The target was the ethyl tert-butyl ether degradation protein of Betaproteobacteria, or possibly one domain of it.

Target sequence: MEDRVVIKVSVYYPYTPDNRFDFTYYCNEHMPMVKDRLGDACQGIAVDRGISAEAPGSEPLYAAVCHLFFNSVEDFGAAFAPHEKEIMEDIPNYTDIKPVIQISEVLINARRSEHGPFHLHLPDTTA

Starting nanobody, numbered sequentially along the chain: EVQLVESGGGVVQPGGSLRLSCVASRIIDNLSSTAWYRQTPGNQRDWLATILLSGFTIYADSVKGRFTVSRDNAKNTVYLQMNSLRPEDTALYYCRDYKDDYWGQGTLVTVSS

Computed backbone of the complex, before any changes:
């Protein structure tokens, strides 16, 4: 039950002036295809539209961000590798931005449940 | 039919280095996303590292910082550079290609003094 490590693959689309990012295609075509191809290995998906950076009135650092959740780095690799070409070749259909990818260990992933108290379960971060 | 061939295994002292190679046997098809695994007797194969078509690499915690996976497209070869080898790295090492889900027959690495 405990000690399960969840990892997050984050796909960042850096903001540039005049960049194109088709959120309708991304959310309705690309991401459903990705979810289907990754299958049961994918534990969750979050897609964000950038709003702003820190400075008032500034553009966001990233036009869009996608987070994909897995139970291990191995599970991500095994699920993604067979479909990498198809997934990557679909990118021009929604953006001309070159994504930057980071893999992270999820130390805290807490959100308020619909009807329950909000609990924060702290990780063991000892190195 | 296409088969993968691992090579570069051998006997090495603790702290030593080896470089393993993985190549598609007698075929002009390029290796796709490729992974390295290892197996000790009586155990399941343990995943070590993957190199994706894009060149992106991922590693198991047990080898991160000591092992490096790389690809030479001109030679259609994937490598596993193993540094700072330990006795617990003794195993049969396999490569796996994800395009057609092929495995090699393995190359033996023995770390002992």
């Amino acid at each position: 039950m405990e000690d399960r490590v969840v990892i997050k693959v984050s796909v960042y689309y850096p903001y540039t002036p005049d960049n194109r990012f088709d959120f309708t295609y991304y959310c309705n075509e690309h991401m459903p295809m990705v979810k289907d191809r990754l299958g049961d290995a994918c534990q969750g998906i979050a897609v964000d539209r950038g709003i702003s950076a820190e400075a008032p009135g500034s553009e966001p650092l990233y036009a869009a961000v996608c987070h994909l959740f897995f139970n291990s780095v191995e599970d991500f690799g095994a699920a993604f590798a067979p479909h990498e070409k198809e997934i990557m070749e679909d990118i021009p259909n929604y953006t001309d931005i070159k994504p930057v990818i980071q893999i992270s260990e999820v130390l805290i992933n807490a959100r308020r449940s619909e009807h329950g108290p909000f609990h924060l379960h702290l990780p063991d971060t000892t190195a | 039919e296409v088969q993968l061939v691992e090579s570069g295994g051998g006997v090495v002292q603790p702290g030593g280095s080896l470089r393993l190679s993985c190549v598609a046997s007698r075929i002009i098809d390029n290796l796709s996303s490729t992974a390295w695994y290892r197996q000790t007797p009586g155990n399941q194969r343990d995943w070590l590292a993957t190199i994706l078509l894009s060149g992106f690499t991922i590693y198991a915690d047990s080898v991160k910082g000591r092992f490096t996976v790389s690809r030479d497209n001109a030679k259609n070869t994937v490598y596993l550079q193993m540094n700072s080898l330990r006795p617990e790295d003794t195993a049969l090492y396999y490569c796996r290609d994800y395009k057609d889900d092929y495995w090699g027959q393995g190359t033996l690495v023995t770390v002992s003094s």

Every structure and every verdict on binding here came from computation rather than experiment.

## Mutant 1: S33→F, Y98→M

The nanobody changes S33→F in CDR1 and Y98→M in CDR3 were predicted to be severely damaging. In the parent sequence, S33 lay against target A81 and hydrogen-bonded to target E84, while Y98 covered target A78, A81 and P82. The mutant could not be placed reliably, perhaps because phenylalanine added bulk and removed the bonding hydroxyl.

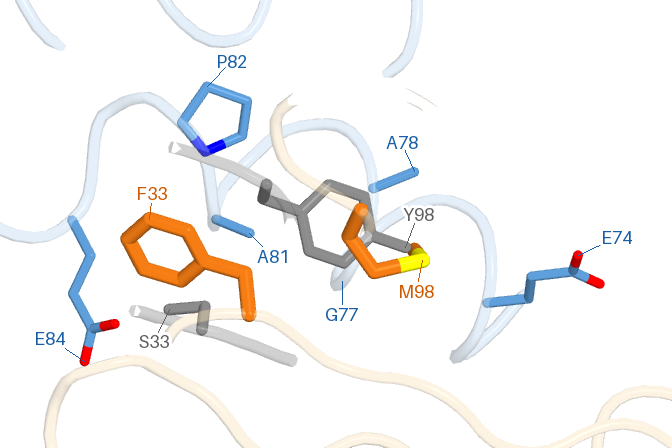
S33→F and Y98→M near target A78, A81, P82 and E84, with old side chains gray, new ones orange and target residues blue. Throughout, dashed lines are the polar contacts of just the one model drawn; the text follows the consensus of the predictions, so the two can differ.

## Mutant 2: S33→K, Y98→D

With S33→K and Y98→D, the nanobody was far less likely to bind, by the model, and no dependable complex emerged. Lysine might have paired with target E84, but it is much longer than serine, and aspartate probably suited the target's nonpolar alanines and proline poorly.

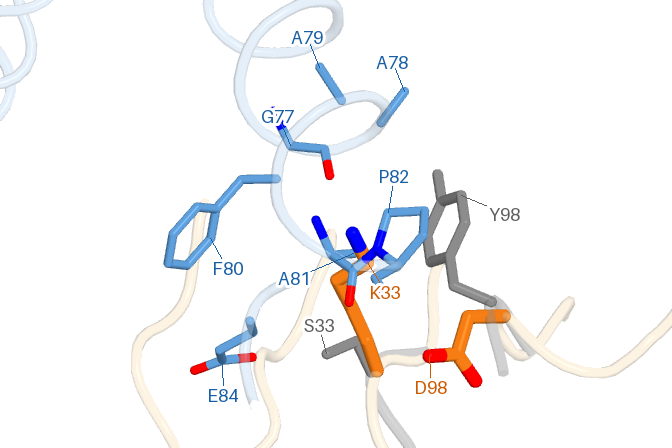
S33→K and Y98→D, overlaid on the parent's pose, near target A78, A81, P82 and E84.

## Mutant 3: L52→H, S54→Y

Two CDR2 changes, L52→H and S54→Y, were predicted to do heavy damage. Binder L52 had nestled against target F76, F80 and A81, and S54 had hydrogen-bonded to target E84 through both backbone and side chain. The new arrangement was uncertain, though polar histidine was plausibly a poor match for leucine's hydrophobic surroundings.

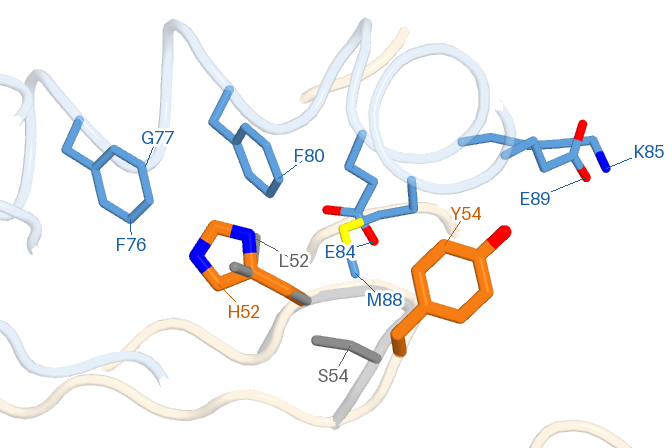
L52→H and S54→Y beside target F76, F80, E84 and M88.

## Mutant 4: S33→T, F56→L

Pairing S33→T with F56→L in CDR2 made binding less likely in the model. T33 kept serine's contacts with target A81 and E84, and L56 still met target I103. Binder L52, however, lost touch with target A81, suggesting that even these conservative changes disturbed nearby packing.

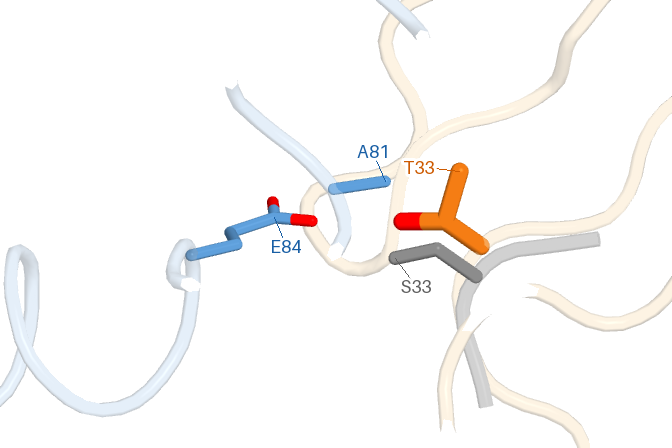
S33→T with target A81 and E84.

## Mutant 5: L53→I, Y98→G

The prediction for L53→I in CDR2 with Y98→G was strongly damaging. Binder L53 had rested on target E84 and bonded to it through the backbone. No trustworthy geometry was found for the mutant. Glycine left no side chain to cover target A78, A81 and P82, and isoleucine's branching may also have strained CDR2.

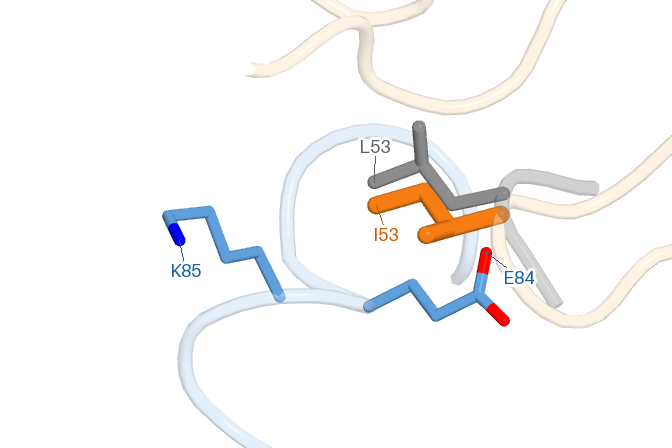
L53→I beside target E84 and K85.

## Mutant 6: S33→T, F56→Y

Combining S33→T with F56→Y left the nanobody much less likely to bind, by the model, with no settled orientation. It differed from mutant 4 only at position 56, so alongside T33, tyrosine fared worse than leucine. Its hydroxyl may have been hard to accommodate near target I103, the nonpolar partner of F56.

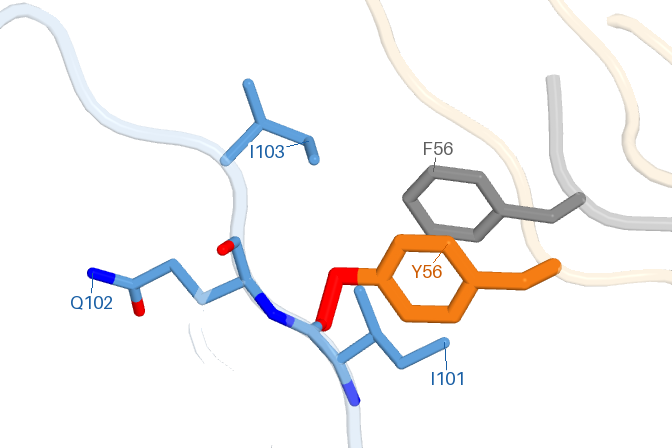
F56→Y near target I101, Q102 and I103.

## Mutant 7: L52→R, Y98→F

Together, L52→R and Y98→F were computed to be highly damaging, and their contacts could not be assigned. Arginine brought a charge to a position that had faced target F76 and F80. That seemed a likelier cause than the loss of a hydroxyl at binder position 98, although this mutant did not separate the two.

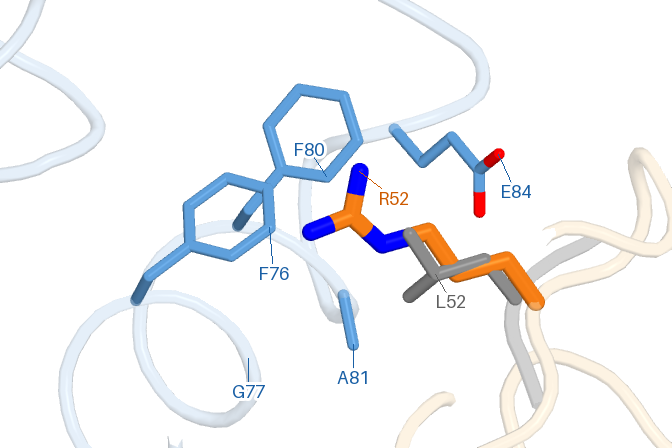
L52→R, overlaid on the parent's pose, near target F76, F80 and A81.

## Mutant 8: L52→I, L53→I

Modelled binding became far less likely after L52→I and L53→I. The leucines had together touched target F76, F80, A81 and E84, whereas the mutant found no convincing fit. Because isoleucine is similarly hydrophobic but branches closer to the backbone, shape probably mattered at one or both positions.

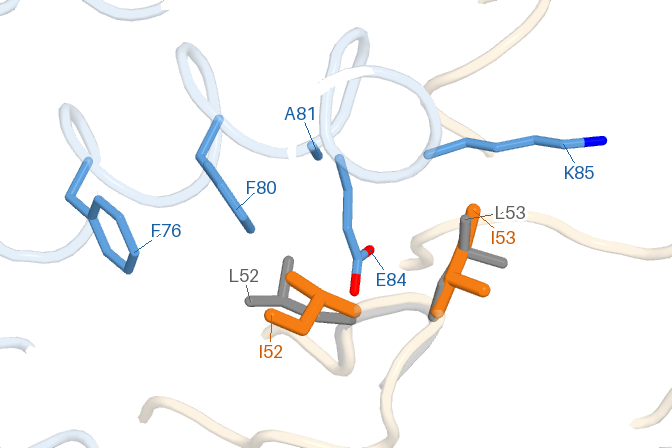
L52→I and L53→I with target F76, F80, A81 and E84.

## Mutant 9: S54→I, I58→F

The CDR2 changes S54→I and I58→F were predicted to be advantageous. Binder I54 gave up serine's side-chain hydrogen bond to target E84, kept the backbone bond, and settled against target F80, E84 and M88. Where I58 had met only target V73, F58 also reached F76 and I103, while the nanobody's framework W47 lost its contact with V73. The wider nonpolar coverage apparently outweighed these losses, though neither change could be credited alone. Both entered the parent sequence.

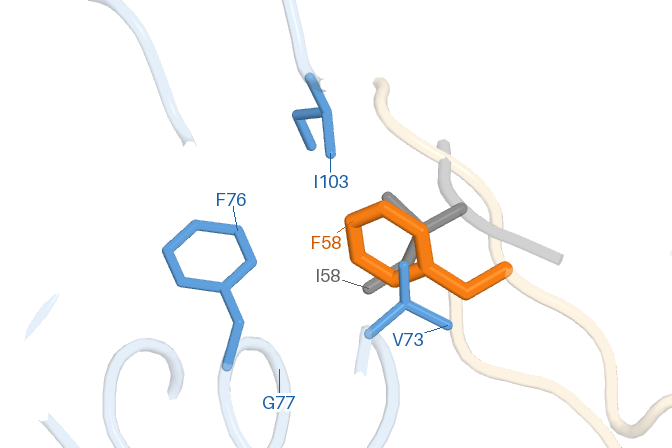
I58→F among target V73, F76, G77 and I103.

## Mutant 10: S33→F, F58→V

Against the new parent sequence, S33→F with F58→V was predicted to be very damaging, and it gave no credible complex. Valine was probably too short to span target V73, F76 and I103 as F58 had. Phenylalanine at binder position 33 may again have crowded target A81 and E84.

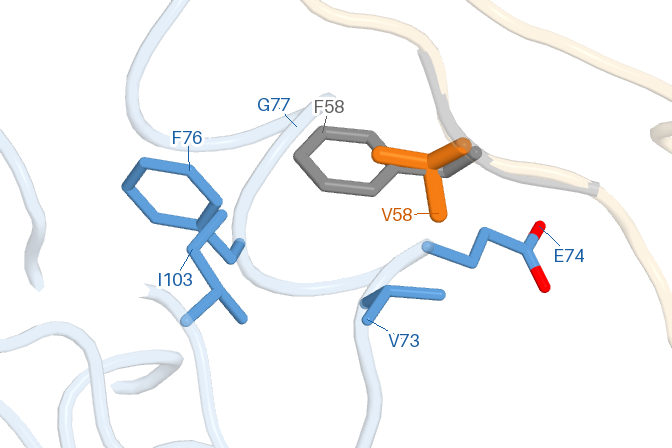
F58→V, overlaid on the parent's pose, near target V73, F76 and I103.

## Mutant 11: S33→L, F58→R

The model judged the mutant carrying S33→L and F58→R far less likely to bind, and could not position it with confidence. Leucine could not reproduce serine's hydrogen bond to target E84, and arginine put a charge where a ring had lain on hydrophobic target residues. Either could have been responsible.

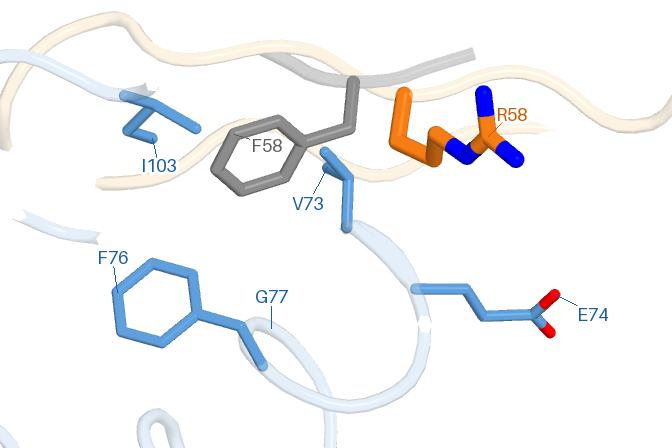
F58→R near target V73, E74, F76 and I103.

## Mutant 12: F58→L, Y98→W

F58→L with Y98→W was predicted to be damaging. Binder L58 kept target F76 but lost V73 and I103. Elsewhere, binder W47 regained target V73, and I54 parted from target F80. W98 touched the same target residues as tyrosine, so its larger ring added no partners and may have shifted the fit.

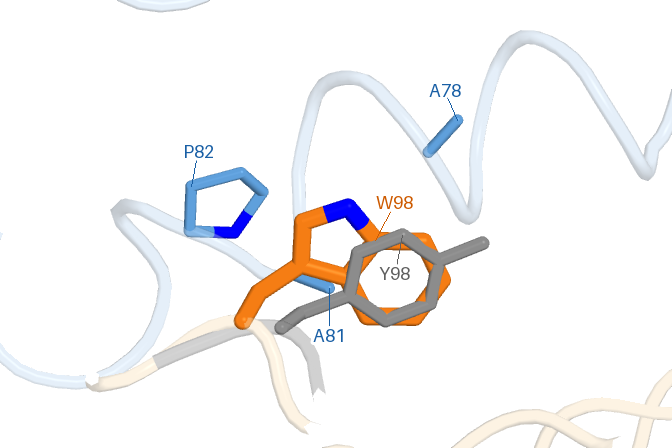
Y98→W over target A78, A81 and P82.

## Mutant 13: S33→R, L53→M

Introducing S33→R and L53→M sharply lowered the modelled likelihood of binding. In the parent sequence, L53 leaned on target E84 and K85, and both S33 and the L53 backbone hydrogen-bonded to E84. The mutant's contacts were unresolved, but the result was consistent with limited room at binder position 33.

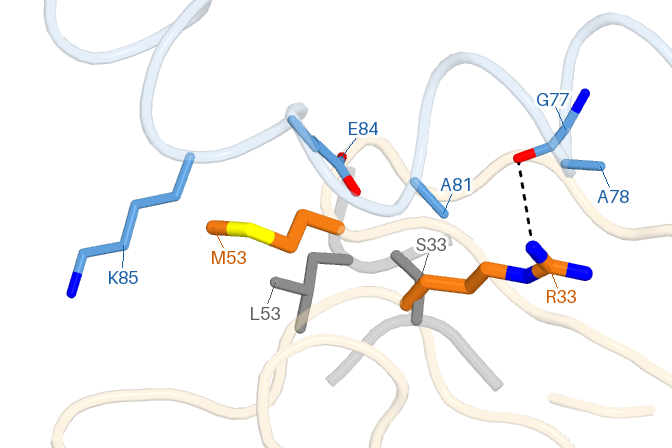
S33→R and L53→M near target A81, E84 and K85.

## Mutant 14: F58→L, Y98→F

F58→L with Y98→F made the nanobody more likely to bind, by the model. L58 held target V73 and F76 but not I103, binder W47 regained target V73, and F98 retained tyrosine's contacts with target A78, A81 and P82. Only position 98 distinguished this mutant from mutant 12, so with L58 present, phenylalanine was preferred to tryptophan. A compact, wholly nonpolar ring plausibly suited the alanine and proline surface better. Both changes were carried into the parent sequence.

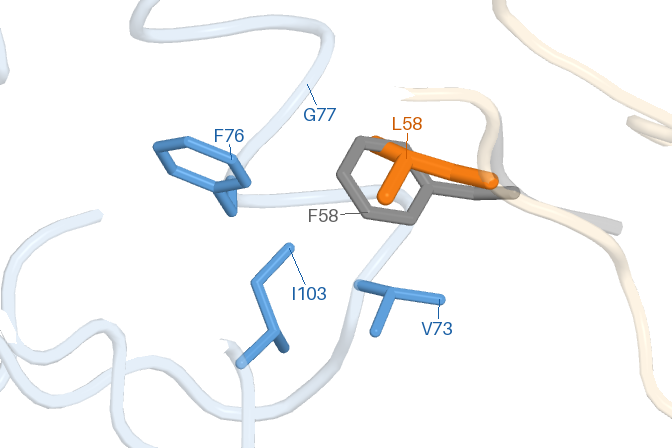
F58→L with target V73, F76, G77 and I103.

## Mutant 15: L58→P, F98→T

The changes L58→P and F98→T were expected to be severely damaging, and the model offered no reliable placement. Proline may have distorted the backbone that presented L58 to target V73 and F76. Small, polar threonine probably could not replace the ring over target A78, A81 and P82.

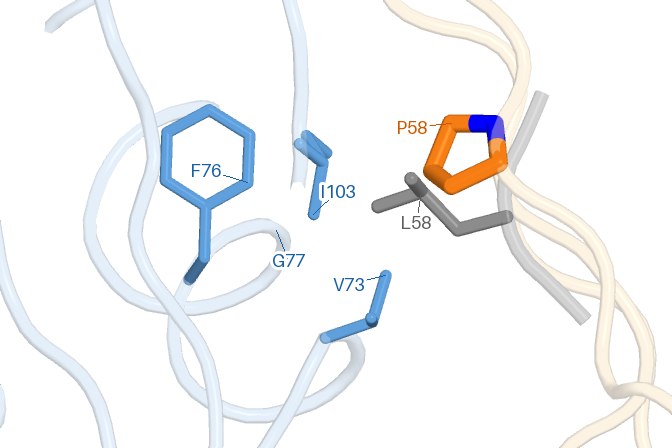
L58→P near target V73, F76 and I103.

## Mutant 16: S33→G, F56→I

S33→G together with F56→I was computed to be advantageous. G33 lost the hydrogen bond to target E84 and only grazed that residue and A81. I56 kept target I101, whereas F56 in the parent sequence had touched both I101 and I103. These reduced contacts did not explain the gain, but the serine's hydrogen bond was evidently dispensable in this setting. The mutant became the parent sequence.

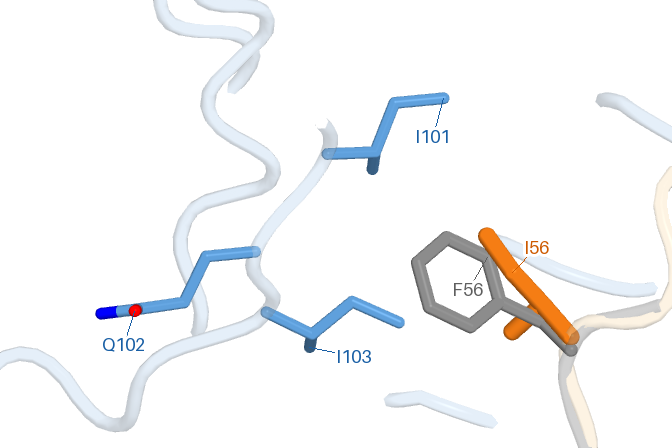
F56→I beside target I101, Q102 and I103.

## Mutant 17: L58→V, F98→Y

After L58→V and F98→Y, binding was less likely, by the model. The shorter V58 retained target V73 but no longer reached F76. Y98 kept the same partners as phenylalanine while returning a hydroxyl to a nonpolar patch. Either effect may have contributed, and neither change was kept.

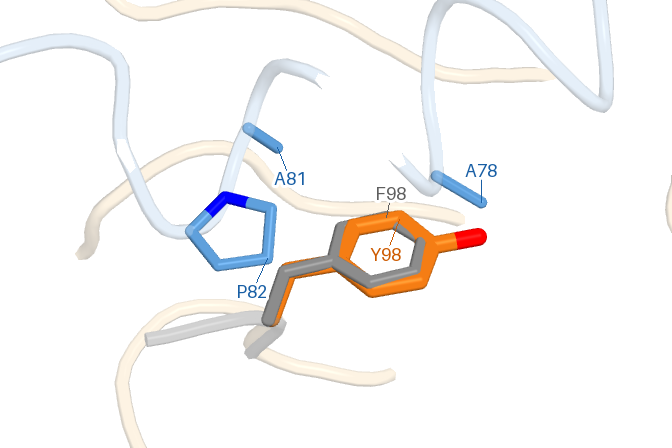
F98→Y over target A78, A81 and P82.

## What the predictions favored

The best design was mutant 16, which was predicted to be far more likely to bind than the starting nanobody. Its net changes were S33→G, S54→I, F56→I, I58→L and Y98→F.

Final sequence: EVQLVESGGGVVQPGGSLRLSCVASRIIDNLSGTAWYRQTPGNQRDWLATILLIGITLYADSVKGRFTVSRDNAKNTVYLQMNSLRPEDTALYYCRDFKDDYWGQGTLVTVSS

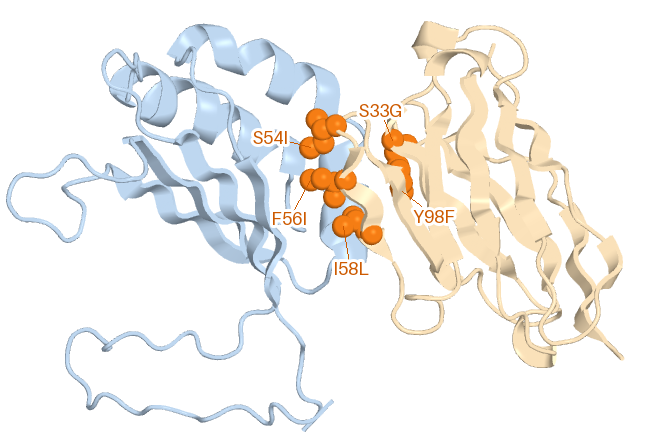
The final complex, with the target pale blue, the binder pale orange and the side chains that differ from the start as orange spheres.

The predictions favored well-fitted nonpolar side chains over the target's largely helical surface from V73 to M88. CDR2 carried most of the interface, with L52 against target F76, F80 and A81, I54 against target F80, E84 and M88, and I56 against target I101. Position 58 did best with a hydrophobic side chain long enough to reach both target V73 and F76. Framework W47 covered target V73 and E74, and a plain phenyl ring at binder position 98 suited target A78, A81 and P82. The remaining hydrogen bonds ran from the backbone of binder L53 and I54 to target E84, and binder position 33 was best kept very small.

The disfavored mutants carried bulk at binder position 33, polarity or altered branching at 52, tyrosine at 56, valine, proline or arginine at 58, or tryptophan or a nonaromatic residue at 98. Because the changes came in pairs, most of these cautions were inferences about a position rather than isolated effects.